Q: The target is a bacterial TIGR04076 family protein, with this sequence: MNAKVKITVLKRLVHKEFLEKFAESVWPPCERLSENQEFISENVNMPDGFCSWAWTDIQKYVMTLARGGNFRGTKPGLFITCCTDGYRPVIFKLERINGS

The starting binder is a nanobody, numbered sequentially along its chain: QVQLVESGGGLVQAGGSLRLSCAASGRTSSINWIGWFRQAPGKEREFVAAIYLRSDFTYYADSVKGRFTISRDNAKNTVYLQMNSLKPEDTAVYYCAAIESYKLSKKAEKLDYWGQGTQVTVSS

Predicted starting complex, target first:
């Protein structure tokens, strides 16, 4: 049985220095997700309303947690990760929660 | 159908300060950004600063970062550019621009809504 994994949006970053050096346009922080927004992944499925781009970046960590795995250097059942938007990464906290 | 009116320009000594205002009117509900551009004699219009109206996210050109501050008054549909520590090279006509896209182009030729401009002159 796969445990549930809670996904929390911690921060929506913008690397302004990279926008200045490399971009022809400026973007605001990601509008798909809001800071402190929470989602629950059940059976390693993408939650309703989650960003599909970010899901492809983080699904492997969700799967690891859901199957009882842990990551070295981080508290058991916990992982901090991000989407791969190099200008505007969104930082996520992943937490295993049992179906209790 | 967006109208932009700049004010607050003038003559100031180097090291001084000015505050520019940009009052937006008309169909402003579709506007995502208000920005400032400037044009010195014989030069192309260049990006200065912008504010994203949905979240007040701000962005500045490197040449003005730390000296200029963009802000707004939501109740009045007015955007301000506070210009501190002014230098002679800041001398230009300053233009307010309104942008409907969530993505702000830094290229002035791709923007359609402009104010009339206000002159800022910084004497040495």
């Amino acid at each position: 049985m796969n445990a549930k994994v809670k996904i929390t949006v911690l921060k929506r970053l913008v690397h302004k220095e990279f926008l200045e050096k490399f971009a022809e346009s400026v973007w605001p922080p990601c509008e798909r997700l809001s800071e402190n927004q929470e989602f629950i992944s059940e059976n390693v499925n993408m939650p309703d309303g989650f960003c599909s781009w970010a899901w492809t970046d983080i699904q492997k960590y969700v799967m690891t947690l859901a199957r009882g795995g842990n990551f070295r250097g981080t508290k058991p059942g916990l992982f901090i990760t991000c989407c791969t938007d190099g200008y505007r990464p969104v930082i996520f906290k992943l937490e295993r929660i049992n179906g209790s | 159908q967006v109208q932009l009116v700049e004010s607050g320009g003038g003559l100031v000594q180097a090291g001084g300060s000015l505050r520019l205002s940009c009052a937006a009117s008309g169909r402003t509900s579709s506007i995502n950004w208000i920005g400032w551009f400037r044009q010195a004699p014989g030069k192309e219009r260049e990006f200065v600063a912008a504010i994203y109206l949905r979240s007040d996210f701000t962005y500045y050109a490197d040449s003005v970062k730390g000296r200029f501050t963009i802000s707004r008054d939501n109740a009045k549909n007015t955007v301000y550019l506070q210009m501190n520590s002014l230098k002679p090279e800041d001398t230009a006509v300053y233009y307010c621009a309104a942008i409907e896209s969530y993505k702000l182009s830094k290229k002035a030729e791709k923007l359609d809504y402009w104010g009339q401009g206000t002159q800022v002159t910084v004497s040495s």

Where do they meet?

A: The site includes target K16, L19 and E20 in helices, and V14, A23 through P29, and E31 in loops. The nanobody reaches it mainly through its CDR loops. All structures and binding outcomes here come from computation, not measurement.

Q: The first variant makes the CDR3 edits K103->I and K106->Y. K103 rests against target S25 and W27. K106 touches E24 and V26 and hydrogen-bonds to the backbone of L19, E20, A23 and E24. What happens?

A: The pair is computed to be unfavorable, and no reliable bound structure emerges. Tyrosine probably cannot replace a lysine tip that engages several backbone carbonyls, though either edit could be responsible.

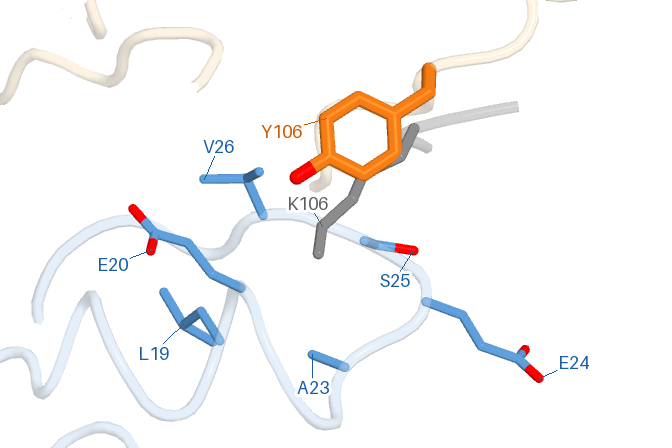
Binder edit K106->Y beside target L19, E20 and A23 through V26, with the old side chain gray, the new one orange and the target blue. Each close-up shows one of several predicted models, with close polar atoms joined by dashes; the text goes by what most predictions agree on, which may be fewer bonds.

Q: In CDR2, Y52 lies against target P28 and E31 and hydrogen-bonds to E31. What about Y52->I?

A: It is computed to be strongly unfavorable, leaving the binder's placement uncertain. Isoleucine has neither a flat ring for the proline nor a polar tip for the glutamate, which may explain the loss.

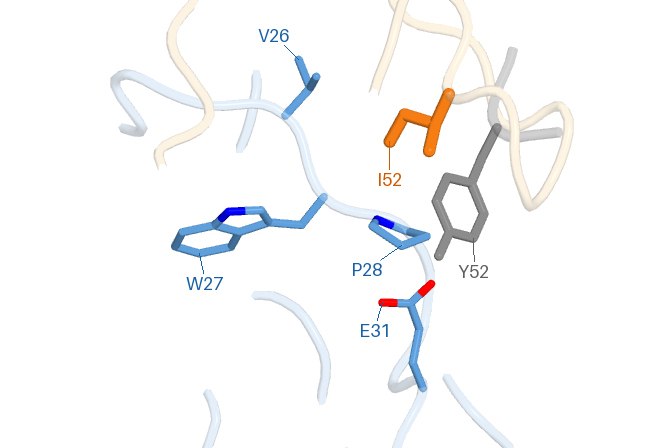
Y52->I near target V26, W27, P28 and E31.

Q: Next come Y59->N and S105->T. In CDR2, Y59 covers target K16, L19, E20 and V26 and hydrogen-bonds to E20's side chain and backbone. In CDR3, S105 only grazes E24 and S25.

A: Together they are computed to be very unfavorable, with no dependable model of the complex. Losing the broad ring at 59 is a plausible cause, but the edits are not separated.

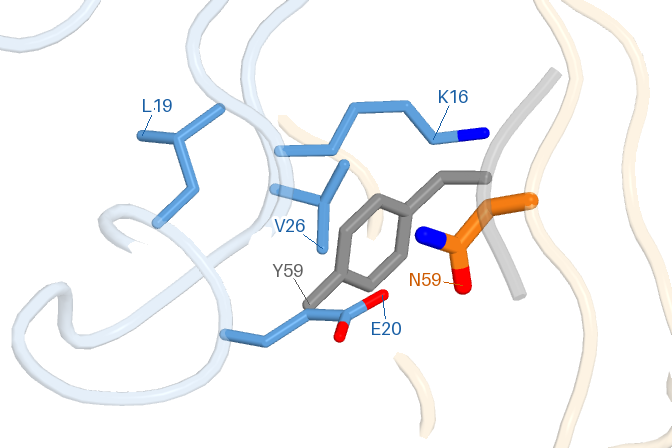
Y59->N beside target K16, L19, E20 and V26.

Q: What about Y52->R with K107->R? Y52 meets target P28 and E31, while K107, in CDR3, forms a salt bridge with E24.

A: The computed effect is roughly neutral, so the starting design remains the running best. R52 keeps the P28 contact and forms a salt bridge with E31, while R107 has no stable partner. A gained charge pair may offset a lost one.

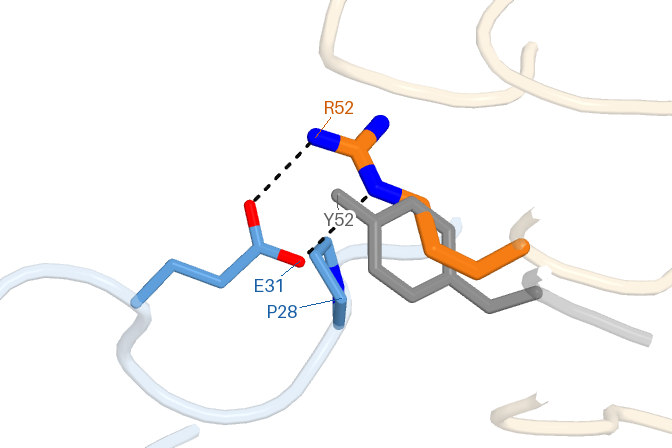
Y52->R with target P28 and E31.

Q: And Y52->M, replacing that same tyrosine at target P28 and E31?

A: Methionine is computed to be unfavorable, and the complex cannot be modelled with confidence. Like isoleucine, it offers nonpolar surface but no good partner for E31, suggesting that hydrophobicity is not enough here.

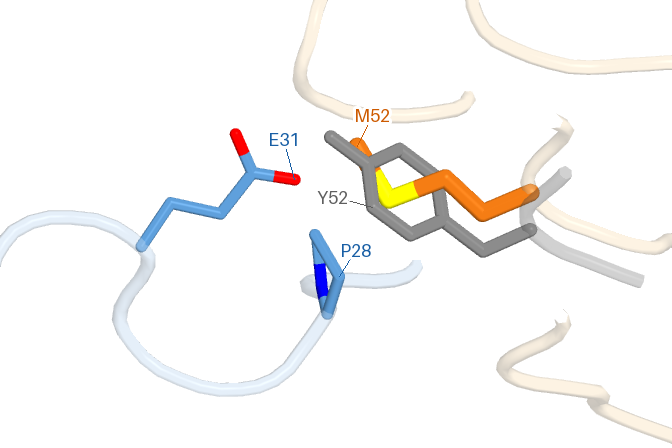
Y52->M with target P28 and E31.

Q: K103->H and K106->L change the lysine against target S25 and W27 and the one bonded to the backbone of L19, E20, A23 and E24. How do they fare?

A: This variant is computed to be unfavorable and has no trustworthy bound arrangement. Leucine's side chain cannot donate hydrogen bonds, which again suggests a role for K106, although K103 also changes both times.

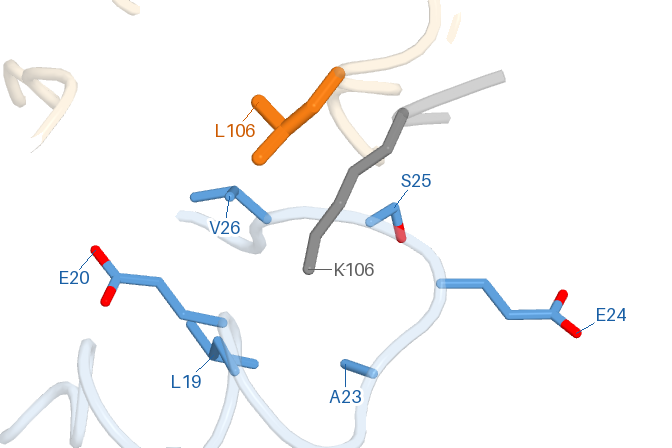
K106->L beside target L19, E20 and A23 through V26.

Q: In CDR3, L104 leans on target V26, and their backbones share a hydrogen bond. What does L104->I do?

A: The edit is computed to be favorable and gives a new running best. I104 keeps the backbone bond but no longer packs appreciably on V26, so the contacts do not explain the gain. Branching nearer the backbone might favor an extended shape suited to that bond.

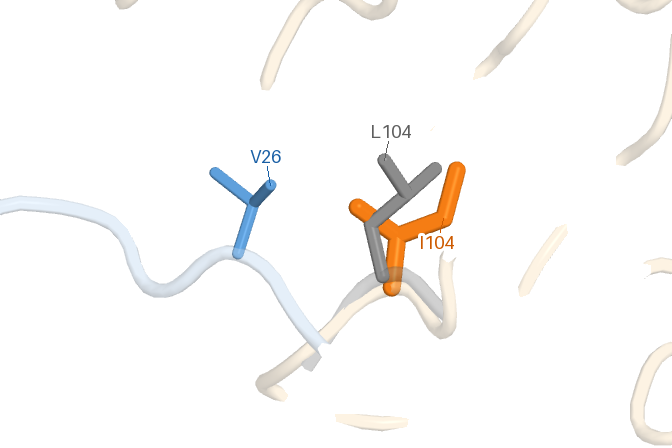
L104->I next to target V26.

Q: Now take F57->L with K103->V. F57, in CDR2, nestles against target V14, K16, P28 and P29, and K103 lies along S25 and W27.

A: The combination is computed to be highly unfavorable, and the binder's position becomes unclear. Both side chains shrink and may no longer span their patches, but their shares of the loss are unknown.

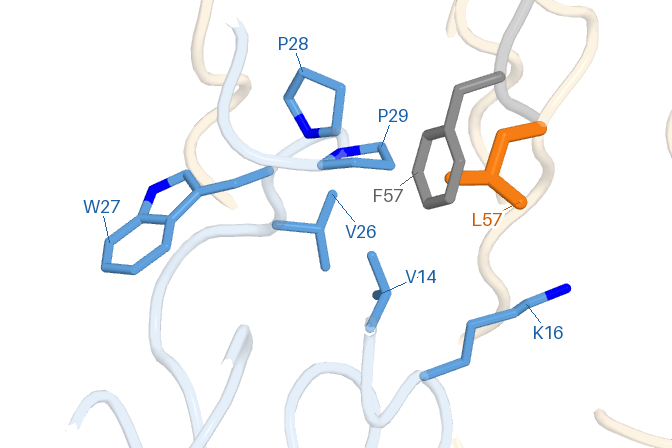
F57->L among target V14, K16 and V26 through P29.

Q: Y59 currently contacts target K16, L19 and V26 and hydrogen-bonds to E20. What if Y59->F removes its hydroxyl?

A: That is computed to make little difference and is not kept. F59 loses the hydrogen bonds but sits against K16, L19, E20 and V26. The ring seems to do the useful work.

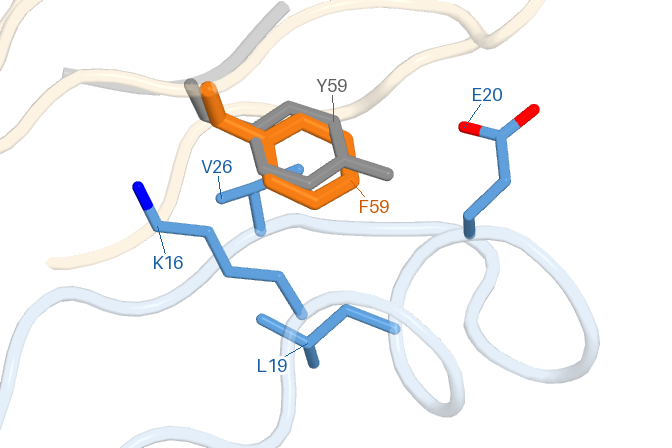
Y59->F beside target K16, L19, E20 and V26.

Q: What of R54->L with K107->R? In the running best, CDR2's R54 just brushes target E31, and K107 only skims E24.

A: The result is computed to be unfavorable. L54 stays marginal at E31, and R107 again finds no steady contact. Removing a positive charge near E31 could matter, as could the change near E24; neither is isolated.

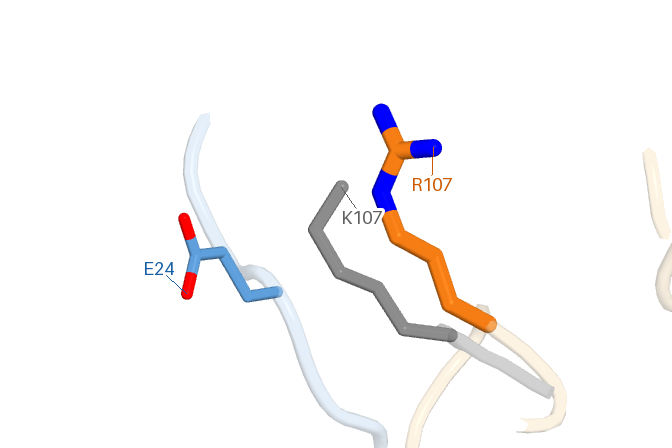
K107->R near target E24.

Q: Y59->F returns, this time with Y102->S. Y59 is still bonded to target E20 amid K16, L19 and V26, and Y102, in CDR3, now rests on W27.

A: This pair is computed to be favorable, and both edits join the running best. F59 packs as it did alone, S102 only grazes P28, and binder framework residue D62 gains a backbone hydrogen bond with target E20. Since Y59->F alone is neutral, the gain likely comes from Y102->S or the combination. A smaller residue at 102 may let the binder settle differently.

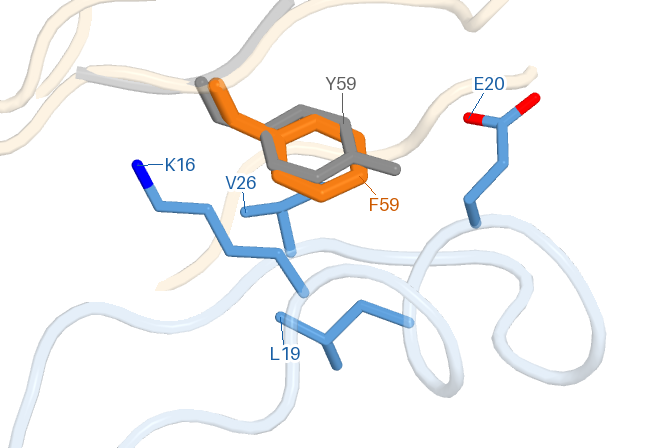
The Y59->F edit of this pair, with target K16, L19, E20 and V26.

Q: I34, in CDR1, makes no lasting contact with the target. Does I34->V matter?

A: It is computed to be about neutral, and the running best stands. V34 also stays off the interface, so trimming a methylene here seems tolerated.

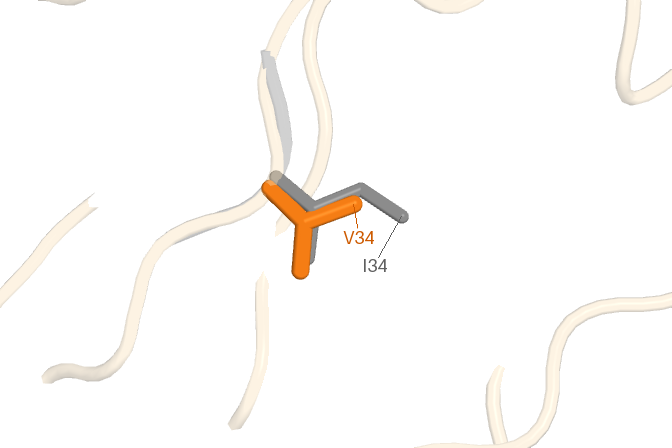
I34->V, with no target residue near enough to show.

Q: And N32->G, at another CDR1 position without a steady target partner?

A: The computed outcome is essentially unchanged, and the edit is left behind. G32 makes no steady contact either, suggesting that this side chain contributes little.

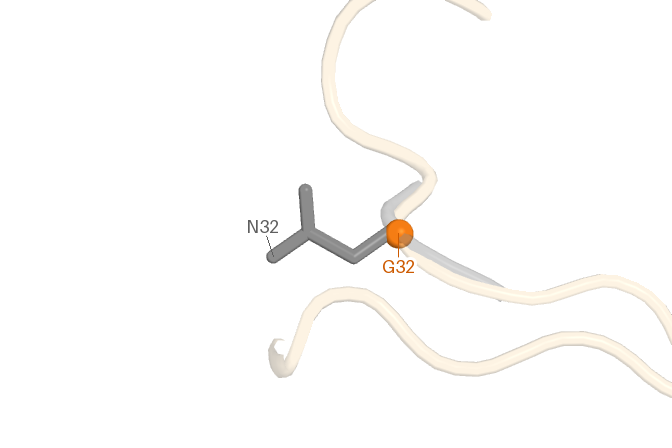
N32->G, with no target residue in close range.

Q: Between them, W33 lies across target V26, W27 and P28. What follows from W33->M?

A: That edit is computed to be severely unfavorable, with no convincing bound structure. A thin, flexible methionine probably cannot cover this nonpolar stretch as the broad, rigid indole does.

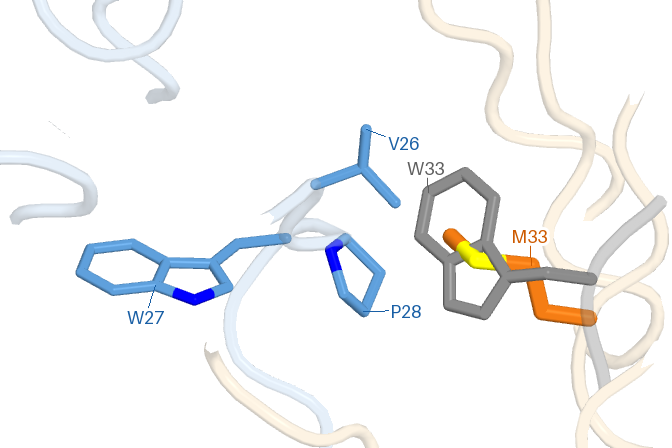
W33->M against target V26, W27 and P28.

Q: F57->Y adds a hydroxyl to the ring that meets target V14, K16, P28 and P29. With what effect?

A: The addition is computed to be unfavorable. Y57 touches the same residues, so the contacts give no clear reason. The hydroxyl gains no hydrogen bond to the target and may be costly to bury.

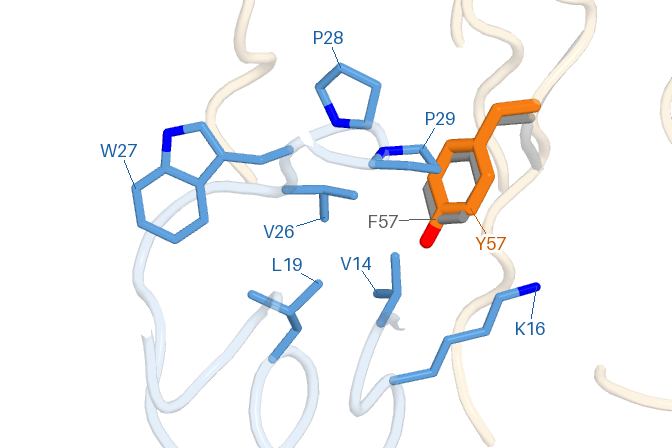
F57->Y among target V14, K16, L19 and V26 through P29.

Q: What about Y52->R by itself, where the tyrosine still packs on target P28 and hydrogen-bonds to E31?

A: On this running best, it is computed to be unfavorable. R52 touches P28 and forms a salt bridge with E31, as binder R54 now does too. Those charge pairs apparently fail to repay the loss of the ring. The earlier neutral result involves a second edit and a different background, so arginine is at best a match for tyrosine.

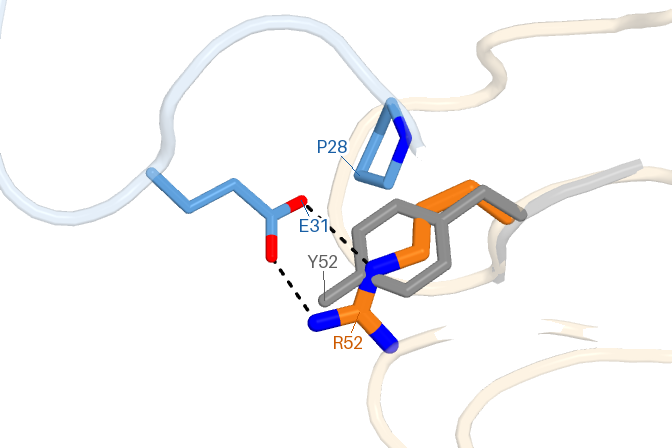
The lone edit Y52->R with target P28 and E31.

Q: Next, I34->V is paired with I99->V in CDR3. Neither isoleucine holds a steady target contact.

A: The two are computed to be favorable and are carried into the running best. Neither valine engages the target, so contacts offer no explanation. With I34->V neutral alone, I99->V or the pairing may help by adjusting the packing that supports the loops.

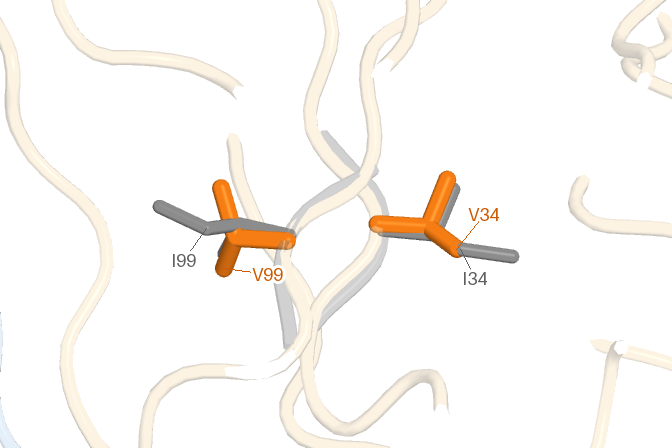
I34->V and I99->V, with no target residue close enough to draw.

Q: How about Y52->A with S105->T? Y52 holds target P28 and E31, while S105 lightly touches E24 and S25.

A: They are computed to be markedly unfavorable. A52 hardly reaches P28 and loses E31, and binder D62 loses its backbone bond with E20. T105 gains a hydrogen bond to E24's backbone. Other edits at 52 make the missing tyrosine the likelier cause, though S105->T is never tested alone.

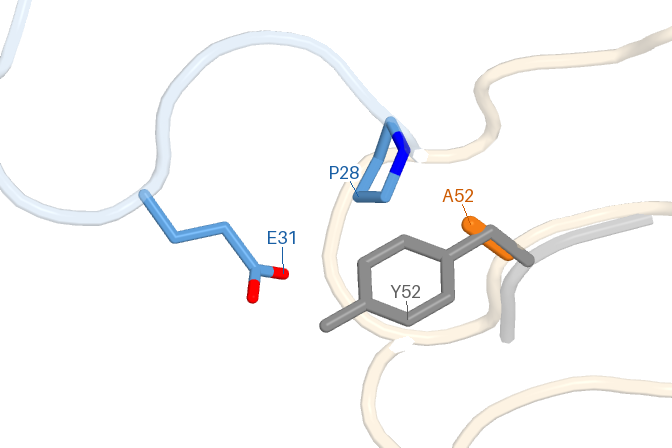
Y52->A with target P28 and E31.

Q: What does F57->N do in place of the ring against target V14, K16, P28 and P29?

A: Asparagine is computed to be unfavorable. N57 only skims P29, and the contacts rearrange: binder F59 reaches target V14, while binder Y60 and K65 engage E20 through a backbone hydrogen bond and a salt bridge, respectively, as D62 leaves it. These apparently do not make up for the lost ring.

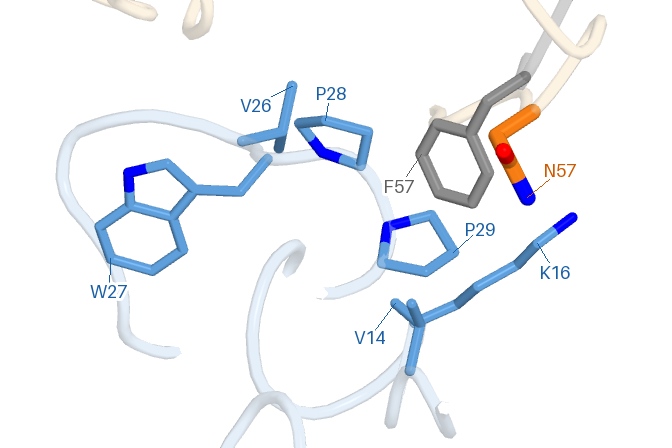
F57->N among target V14, K16 and V26 through P29.

Q: Which design is best overall?

A: The one carrying I34->V, Y59->F, I99->V, Y102->S and L104->I. It is computed to be far more favorable than the start, with moderate confidence in the interface. Its sequence is: QVQLVESGGGLVQAGGSLRLSCAASGRTSSINWVGWFRQAPGKEREFVAAIYLRSDFTFYADSVKGRFTISRDNAKNTVYLQMNSLKPEDTAVYYCAAVESSKISKKAEKLDYWGQGTQVTVSS

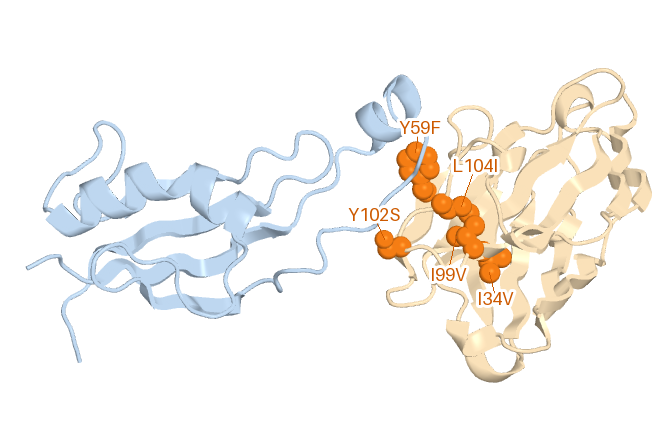
The final complex, target pale blue and binder pale orange, with side chains that differ from the start as orange spheres.

Q: What does this target want from a binder?

A: The predictions favor aromatic rings over its nonpolar patches: binder W33 on target V26, W27 and P28, F57 against V14, K16 and the prolines, and Y52 on P28 with a hydroxyl for E31. Position 59 appears to need a ring over K16, L19, E20 and V26, with the hydroxyl optional.

Backbone bonds complete the modelled interface, from binder T58 to K16, D62 to E20, and I104 to V26. The predictions also favor keeping the CDR3 lysines, though these only change in paired edits: K103 along S25 and W27, K106 bonded to the target backbone, and K107 paired with E24. They accommodate a small serine at 102 and valines at 34 and 99, away from the target.

They argue against replacing the rings at 33, 52, 57 and 59 with nonaromatic side chains, adding a hydroxyl at 57, or assuming that an extra salt bridge improves a design.